Designing a nanobody against a PqqD family protein

Target, a PqqD family protein from unclassified Theionarchaea: MRLFVVKTGGRTLRVRKEDFGCAILDRDLYVEGNETVYKVLELFSQGKTLEEAIHILAERENASPEEVRKDVLSLIKMFNDFGWFCEFTETEGE

Starting nanobody, numbered sequentially along the chain: DVQLQESGGGLVQAGGSLRLSCAASGSTSGIYSMGWWRQAPGKEREFVARIVGDTMILLADSVKGRFTISIDSAENTLALQMNRLKPEDTAVYYCFAVADRVYWGQGTQVTVSS

In silico complex, binder last:
Amino acid sequence: MRLFVVKTGGRTLRVRKEDFGCAILDRDLYVEGNETVYKVLELFSQGKTLEEAIHILAERENASPEEVRKDVLSLIKMFNDFGWFCEFTETEGE
Amino acid sequence: DVQLQESGGGLVQAGGSLRLSCAASGSTSGIYSMGWWRQAPGKEREFVARIVGDTMILLADSVKGRFTISIDSAENTLALQMNRLKPEDTAVYYCFAVADRVYWGQGTQVTVSS
């Protein structure tokens, strides 16, 4: 099935597409994410920056860039709880 | 200011099922994540499962496929459905909630006999 990896902070996240969104394996942690989680991780796996991912998602979803930014940043904050993508929030930690 | 009350623990034979509940009360509007940790006698605390809004569900690999975590939004109650229980699942199960800080319940004993 669809499998890809995403690297962040020396970790390798193994991502598989699922009907509900995605399954993610980070060492001995199993994570189920919704469709939005899948789309964001796929873009990061392709080397997109945070800004590039926001713009691509807004265009693909025919959605407000402001709403997409809010949702993606909220998601990044949740990812940070697991030690994922903390490098993205260091420049916004003001 | 968040109080967590676990229920549903007990004694069950291996292969059986239990459903744990955790009711949150007090200042609950800021809670964005809830979950379960467990601790067996003489062992380190172990992460079991966590739900983050409607976005993600996290499971320890050791319980994947056997445990299901959910929230009943009507009753503000976290649930953990535990199927195909093994003696290794024997532990005190602690509910936690994440908001301005991490809040913990008192724990509920689950005992799985062979």

All structures and binding outcomes here are computed predictions, not measurements.

Trial 1. In the binder's CDR2 loop, D54 grazes target N34, while L58 rests against target L29, V31 and F82. What do the replacements D54S and L58H do? Result: Predicted binding is reduced, and the starting design remains the reference. The variant cannot be placed reliably. Polar histidine may suit that hydrophobic patch poorly, though the two effects cannot be separated.

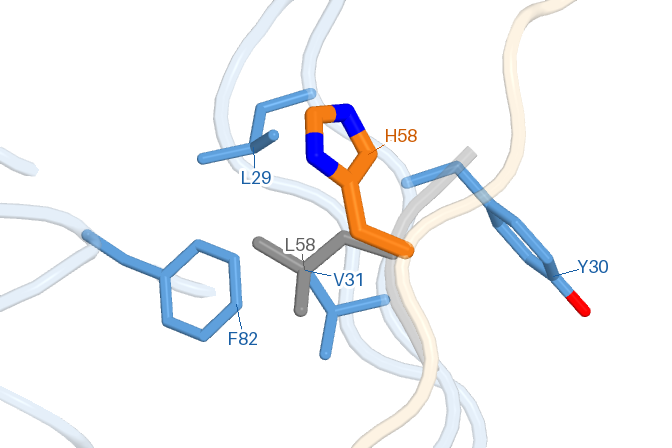
Binder L58H beside target L29, Y30, V31 and F82, with the old side chain gray, the new one orange and target residues blue. In every panel, a dashed line is a polar contact in that particular model; the text follows the consensus of the predictions, so the two can differ.

Trial 2. Binder Y32, in CDR1, hydrogen-bonds to target D81, and R50, in CDR2, forms a salt bridge with it. How do Y32H and R50K fare? Result: Predicted binding is essentially unchanged, so the reference stays. H32 makes no steady contact and K50 only brushes D81, suggesting that neither original interaction is essential.

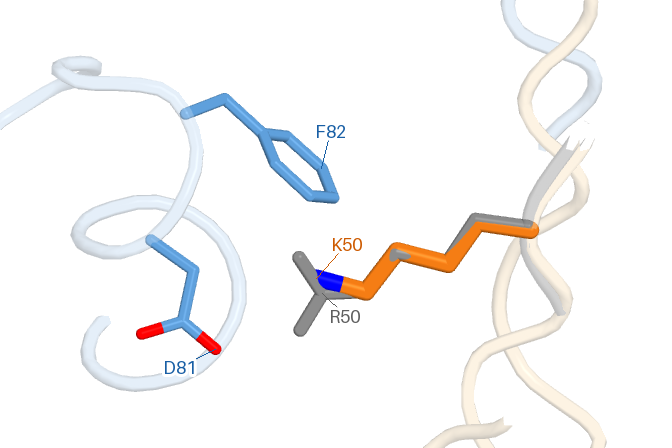
Binder R50K near target D81 and F82.

Trial 3. What if D54E lengthens the binder side chain near target N34, and L58F puts a ring against target L29, V31 and F82? Result: The pair is predicted to weaken binding and is dropped. No dependable pose emerges. Phenylalanine is hydrophobic, so if it is responsible, its shape or bulk is the likely problem.

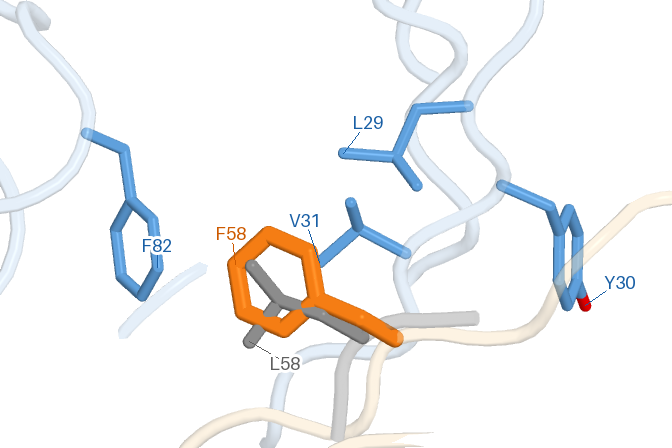
Binder L58F beside target L29, Y30, V31 and F82.

Trial 4. Binder R50 pairs with target D81, and I57 makes a backbone hydrogen bond with target E32. What follows from R50Y and I57Y? Result: The predicted effect is negative, and the reference stands. With the pose uncertain, contacts offer no explanation, although placing a bulky neutral ring beside D81 at position 50 is a possible cost.

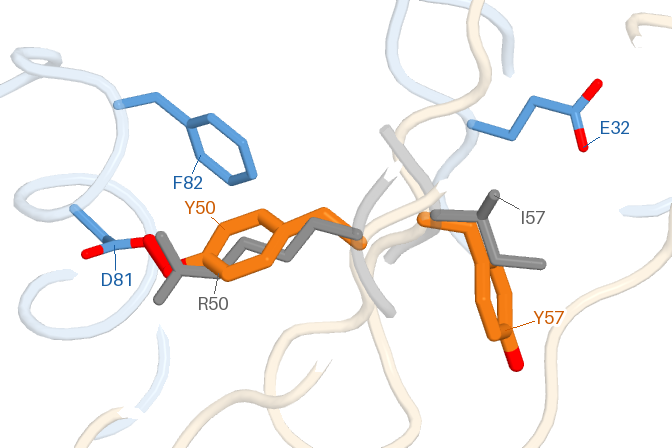
Binder I57Y and R50Y near target E32, D81 and F82.

Trial 5. Binder M56 nestles among target V31, M78, F79 and F82. Its neighbours T55 and I57 bond to the backbone of target N34 and E32, and Y32 bonds to target D81. What happens with Y32F, T55N, M56R and I57A? Result: The set is expected to reduce affinity sharply and is discarded. The model finds no convincing arrangement. Burying arginine's charge among hydrophobic residues is a plausible cause, but it is not tested alone.

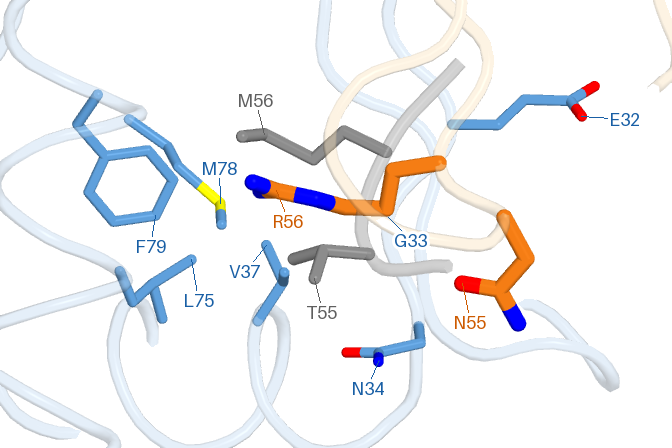
Binder M56R and T55N, laid onto the earlier design's pose, near target N34, V37, L75, M78 and F79.

Trial 6. Binder R50 meets target D81, M56 and L58 cover the hydrophobic patch, and L59 touches target Y30 and bonds to its backbone. How do R50L, M56Q, L58F and L59M compare? Result: Predicted binding is greatly reduced, leaving the reference in place. The pose is unresolved. Polar glutamine and a rigid ring may both fit the patch badly.

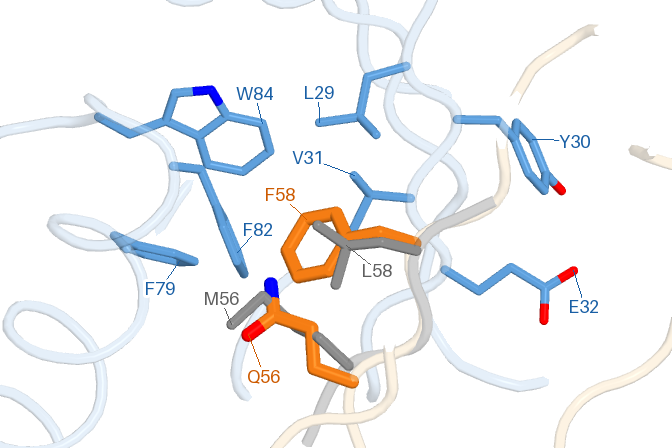
Binder M56Q and L58F, laid onto the earlier design's pose, near target L29, V31, F79 and F82.

Trial 7. Binder T55 makes a backbone bond with target N34, while V102, in CDR3, has no lasting target contact. What do T55I and V102T bring? Result: Predicted binding is improved, and both replacements enter the new reference. I55 keeps the backbone bond and also leans on target M78, while T102 still makes no steady contact. The added hydrophobic packing is the likelier explanation.

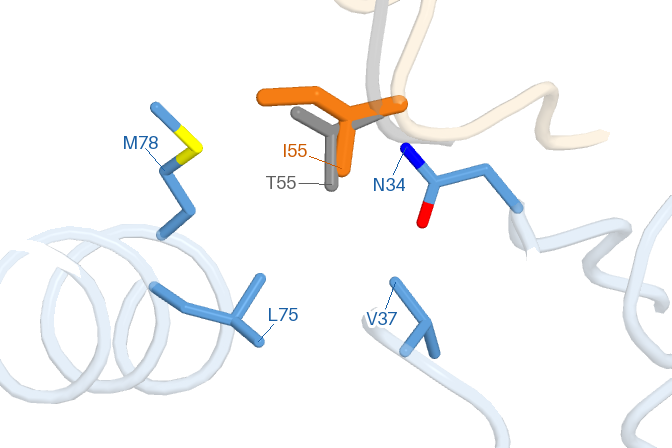
Binder T55I near target N34, V37, L75 and M78.

Trial 8. Consider again the binder residues facing target D81, the hydrophobic patch and Y30. What is the effect of R50N, M56E, L58A and L59Y? Result: They are predicted to weaken binding severely, and none is kept. No trustworthy pose is found. Glutamate would bring charge into the patch, and alanine would leave part of it uncovered.

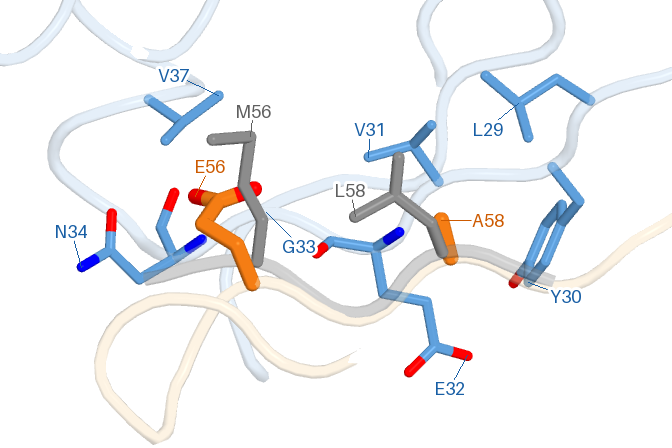
Binder M56E and L58A, laid onto the earlier design's pose, near target L29, V31, N34 and V37.

Trial 9. In the reference, CDR2 residue V52 only skims target M78, I55 contacts N34 and M78, L58 meets L29, V31 and F82, and L59 lies along Y30. What comes of V52Y, I55V, L58I and L59Y? Result: The set is expected to enhance affinity greatly and becomes the reference. Y52 lies against target M78 and F82 and hydrogen-bonds to D81. V55 and I58 preserve their predecessors' contacts, Y59 retains the backbone bond, and binder M56 now reaches target V37. Tyrosine at 52 probably contributes by serving both a hydrophobic surface and an acidic neighbour, though it is not isolated.

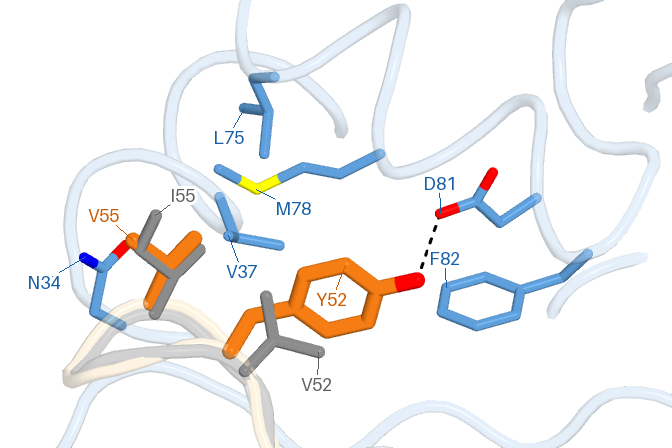
Binder I55V and V52Y near target N34, M78, D81 and F82.

Trial 10. Binder M56 and I58 occupy the hydrophobic patch, R50 pairs with target D81, and Y59 bonds to target Y30. How does the design respond to R50H, M56F, I58W and Y59Q? Result: The predicted effect is strongly negative, so the reference holds. The binder's placement becomes uncertain. Large rings at 56 and 58 may crowd a site that accommodates slimmer side chains.

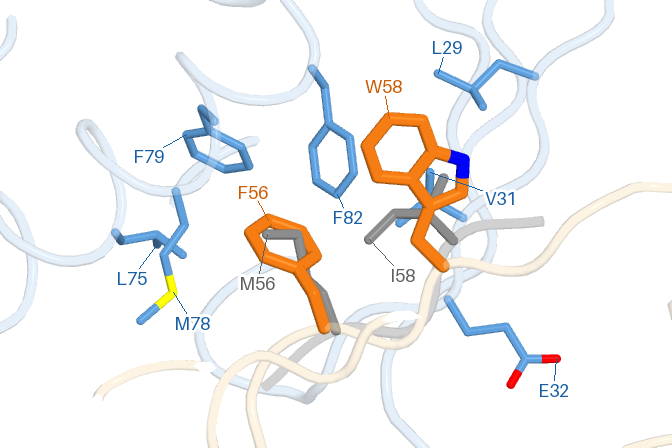
Binder M56F and I58W near target L29, V31, M78, F79 and F82.

Trial 11. Binder I57 bonds to the backbone of target E32, and I58 sits against target L29, V31 and F82. What about I57F with I58L? Result: The pair is predicted to strengthen binding and is carried forward. Both positions keep the same partners, and binder D54 loses a backbone hydrogen bond to target N34. The contacts do not explain the gain.

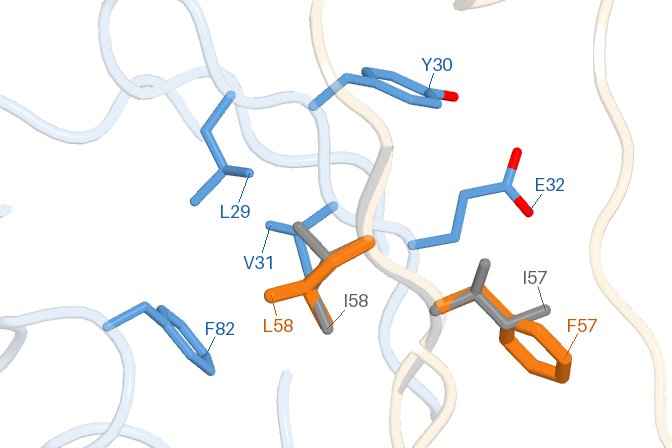
Binder I58L and I57F beside target L29, Y30, V31, E32 and F82.

Trial 12. Binder D54 lightly touches target N34, and L58 contacts target L29, V31 and F82. What do D54R and L58R do? Result: Predicted binding is much reduced, and the reference is retained. R54 still only grazes N34, while R58 no longer reaches F82. Binder V55 shifts from target M78 toward N34 and V37, Y59 loses its backbone bond to target Y30, and framework F47 leaves target L29. A charge at 58 probably unsettles the surrounding interface.

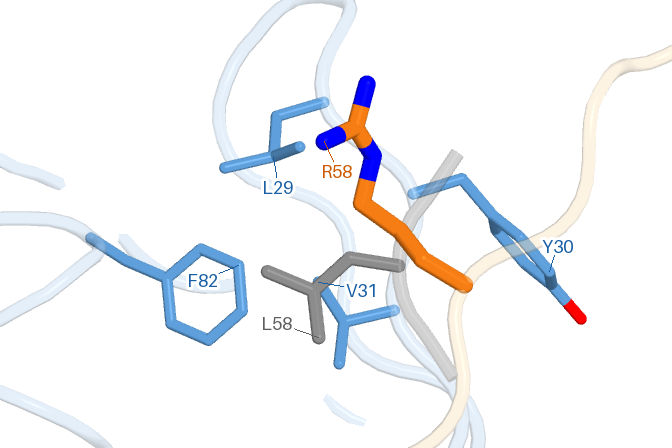
Binder L58R beside target L29, Y30, V31 and F82.

Trial 13. Binder Y52 engages target M78, D81 and F82, while Y59 now rests on target Y30 as well as bonding to its backbone. How do Y52I and Y59L fare? Result: They are expected to reduce affinity steeply and are set aside. No reliable pose is obtained. Isoleucine lacks tyrosine's broad ring and its hydroxyl for D81, which may account for the drop.

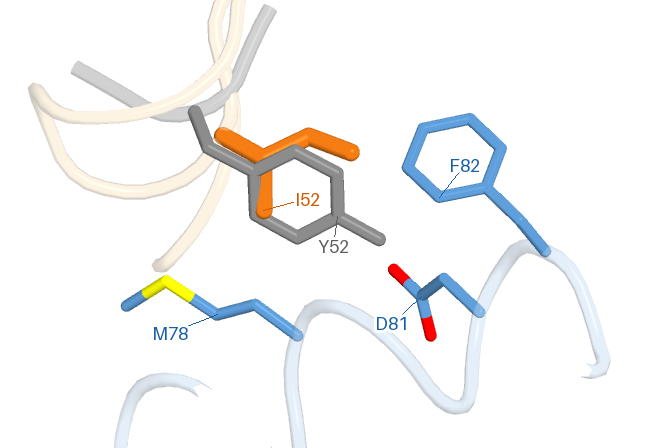
Binder Y52I near target M78, D81 and F82.

Trial 14. Binder S29, in CDR1, has no steady target contact. Y52 meets target M78, D81 and F82, and F57 and Y59 bond to target E32 and Y30. What if S29G accompanies Y52V, F57I and Y59L, which restore starting residues? Result: The predicted effect is large and negative, and the reference stays. G29 makes no steady contact, and I57 and L59 keep their predecessors' partners. V52 touches M78 and F82 but loses D81, pointing to tyrosine's hydrogen bond and reach as the likely missing pieces.

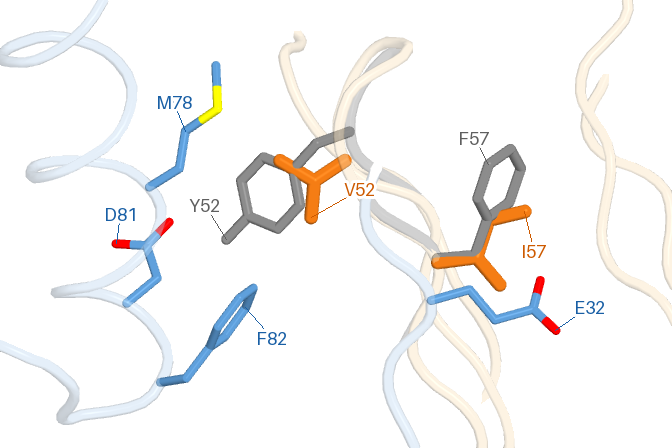
Binder Y52V and F57I near target E32, M78, D81 and F82.

Trial 15. Binder V55, F57 and Y59 bond to the backbone of target N34, E32 and Y30, with V55 also touching M78 and L58 on the hydrophobic patch. What follows from V55L, F57W, L58K and Y59F? Result: Predicted binding is reduced, and the set is not adopted. L55 adds target T36 and V37, and W57 spreads over target F20, E32, G33 and N34. However, K58 keeps only target L29, F59 lets go of Y30, and framework F47 and D61 lose target L29 and D28. The gains apparently cannot offset this loosening, which may start with the charge at 58.

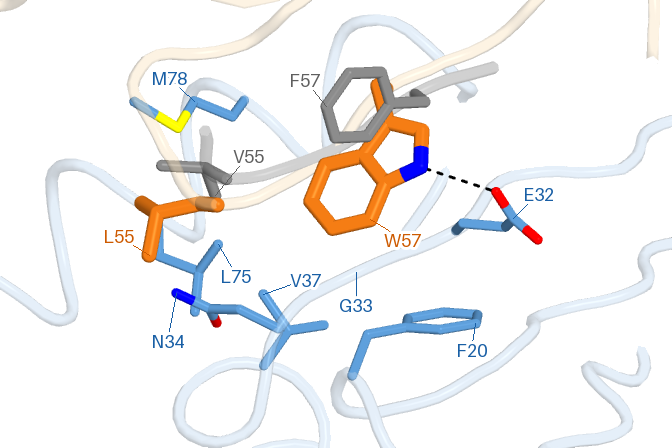
Binder V55L and F57W near target F20, E32, N34, V37 and M78.

Trial 16. Binder Y52 and V55 both touch target M78, F57 bonds to target E32, and L58 meets target L29, V31 and F82. What do Y52K, V55D, F57H and L58I produce? Result: The combination is predicted to weaken binding markedly and is dropped. Its pose is undetermined. Isoleucine at 58 was tolerated earlier, so the new charges beside M78 are likelier causes.

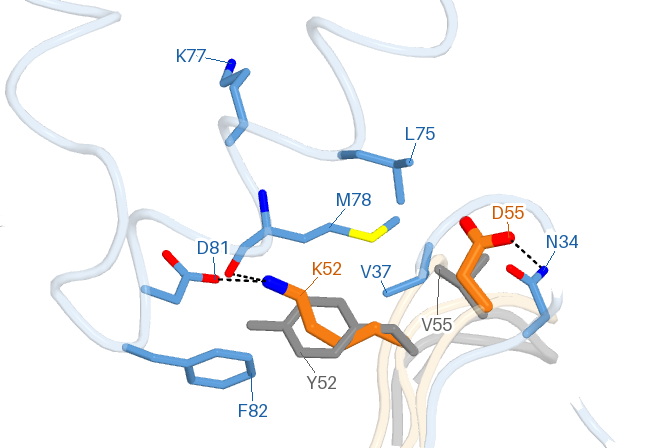
Binder Y52K and V55D near target N34, M78, D81 and F82.

The best design comes from trial 11 and differs from the start by V52Y, T55V, I57F, L59Y and V102T. Its predicted binding is greatly improved, and its interface is modelled with confidence.

Final nanobody: DVQLQESGGGLVQAGGSLRLSCAASGSTSGIYSMGWWRQAPGKEREFVARIYGDVMFLYADSVKGRFTISIDSAENTLALQMNRLKPEDTAVYYCFAVADRTYWGQGTQVTVSS

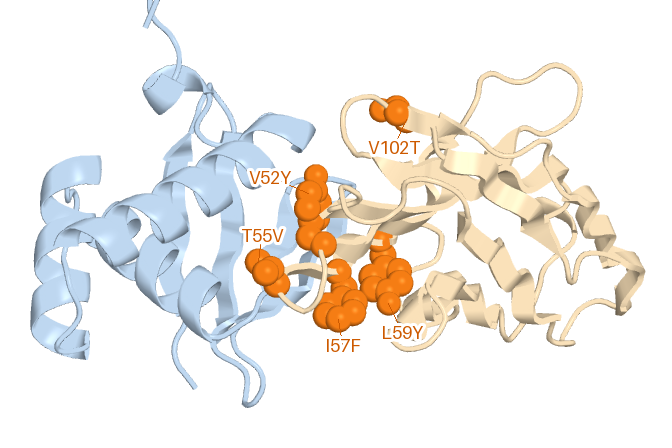
The final complex, with the target pale blue, the binder pale orange and side chains that differ from the start as orange spheres.

What does this target want? The predictions favor a CDR2 that runs alongside the target's strand, with binder positions 55, 57 and 59 making backbone bonds to target N34, E32 and Y30. Framework F47, D61 and K64 add support at target L29, D28 and Y30.

For side chains, they favor methionine at 56 and leucine or isoleucine at 58, covering the hydrophobic surface where strand meets helix around target V31 and F82. Tyrosine at 52 bridges that surface and target D81, and valine or isoleucine at 55 reaches target M78. Phenylalanine at 57 and tyrosine at 59 belong to the best combination, with less clear individual roles. Position 50 suits a positive residue near D81, although the salt bridge itself appears dispensable.

The predictions argue against charged, polar or aromatic residues at 56 and 58, and against giving up Y52. Because every trial combines replacements, these preferences remain inferences.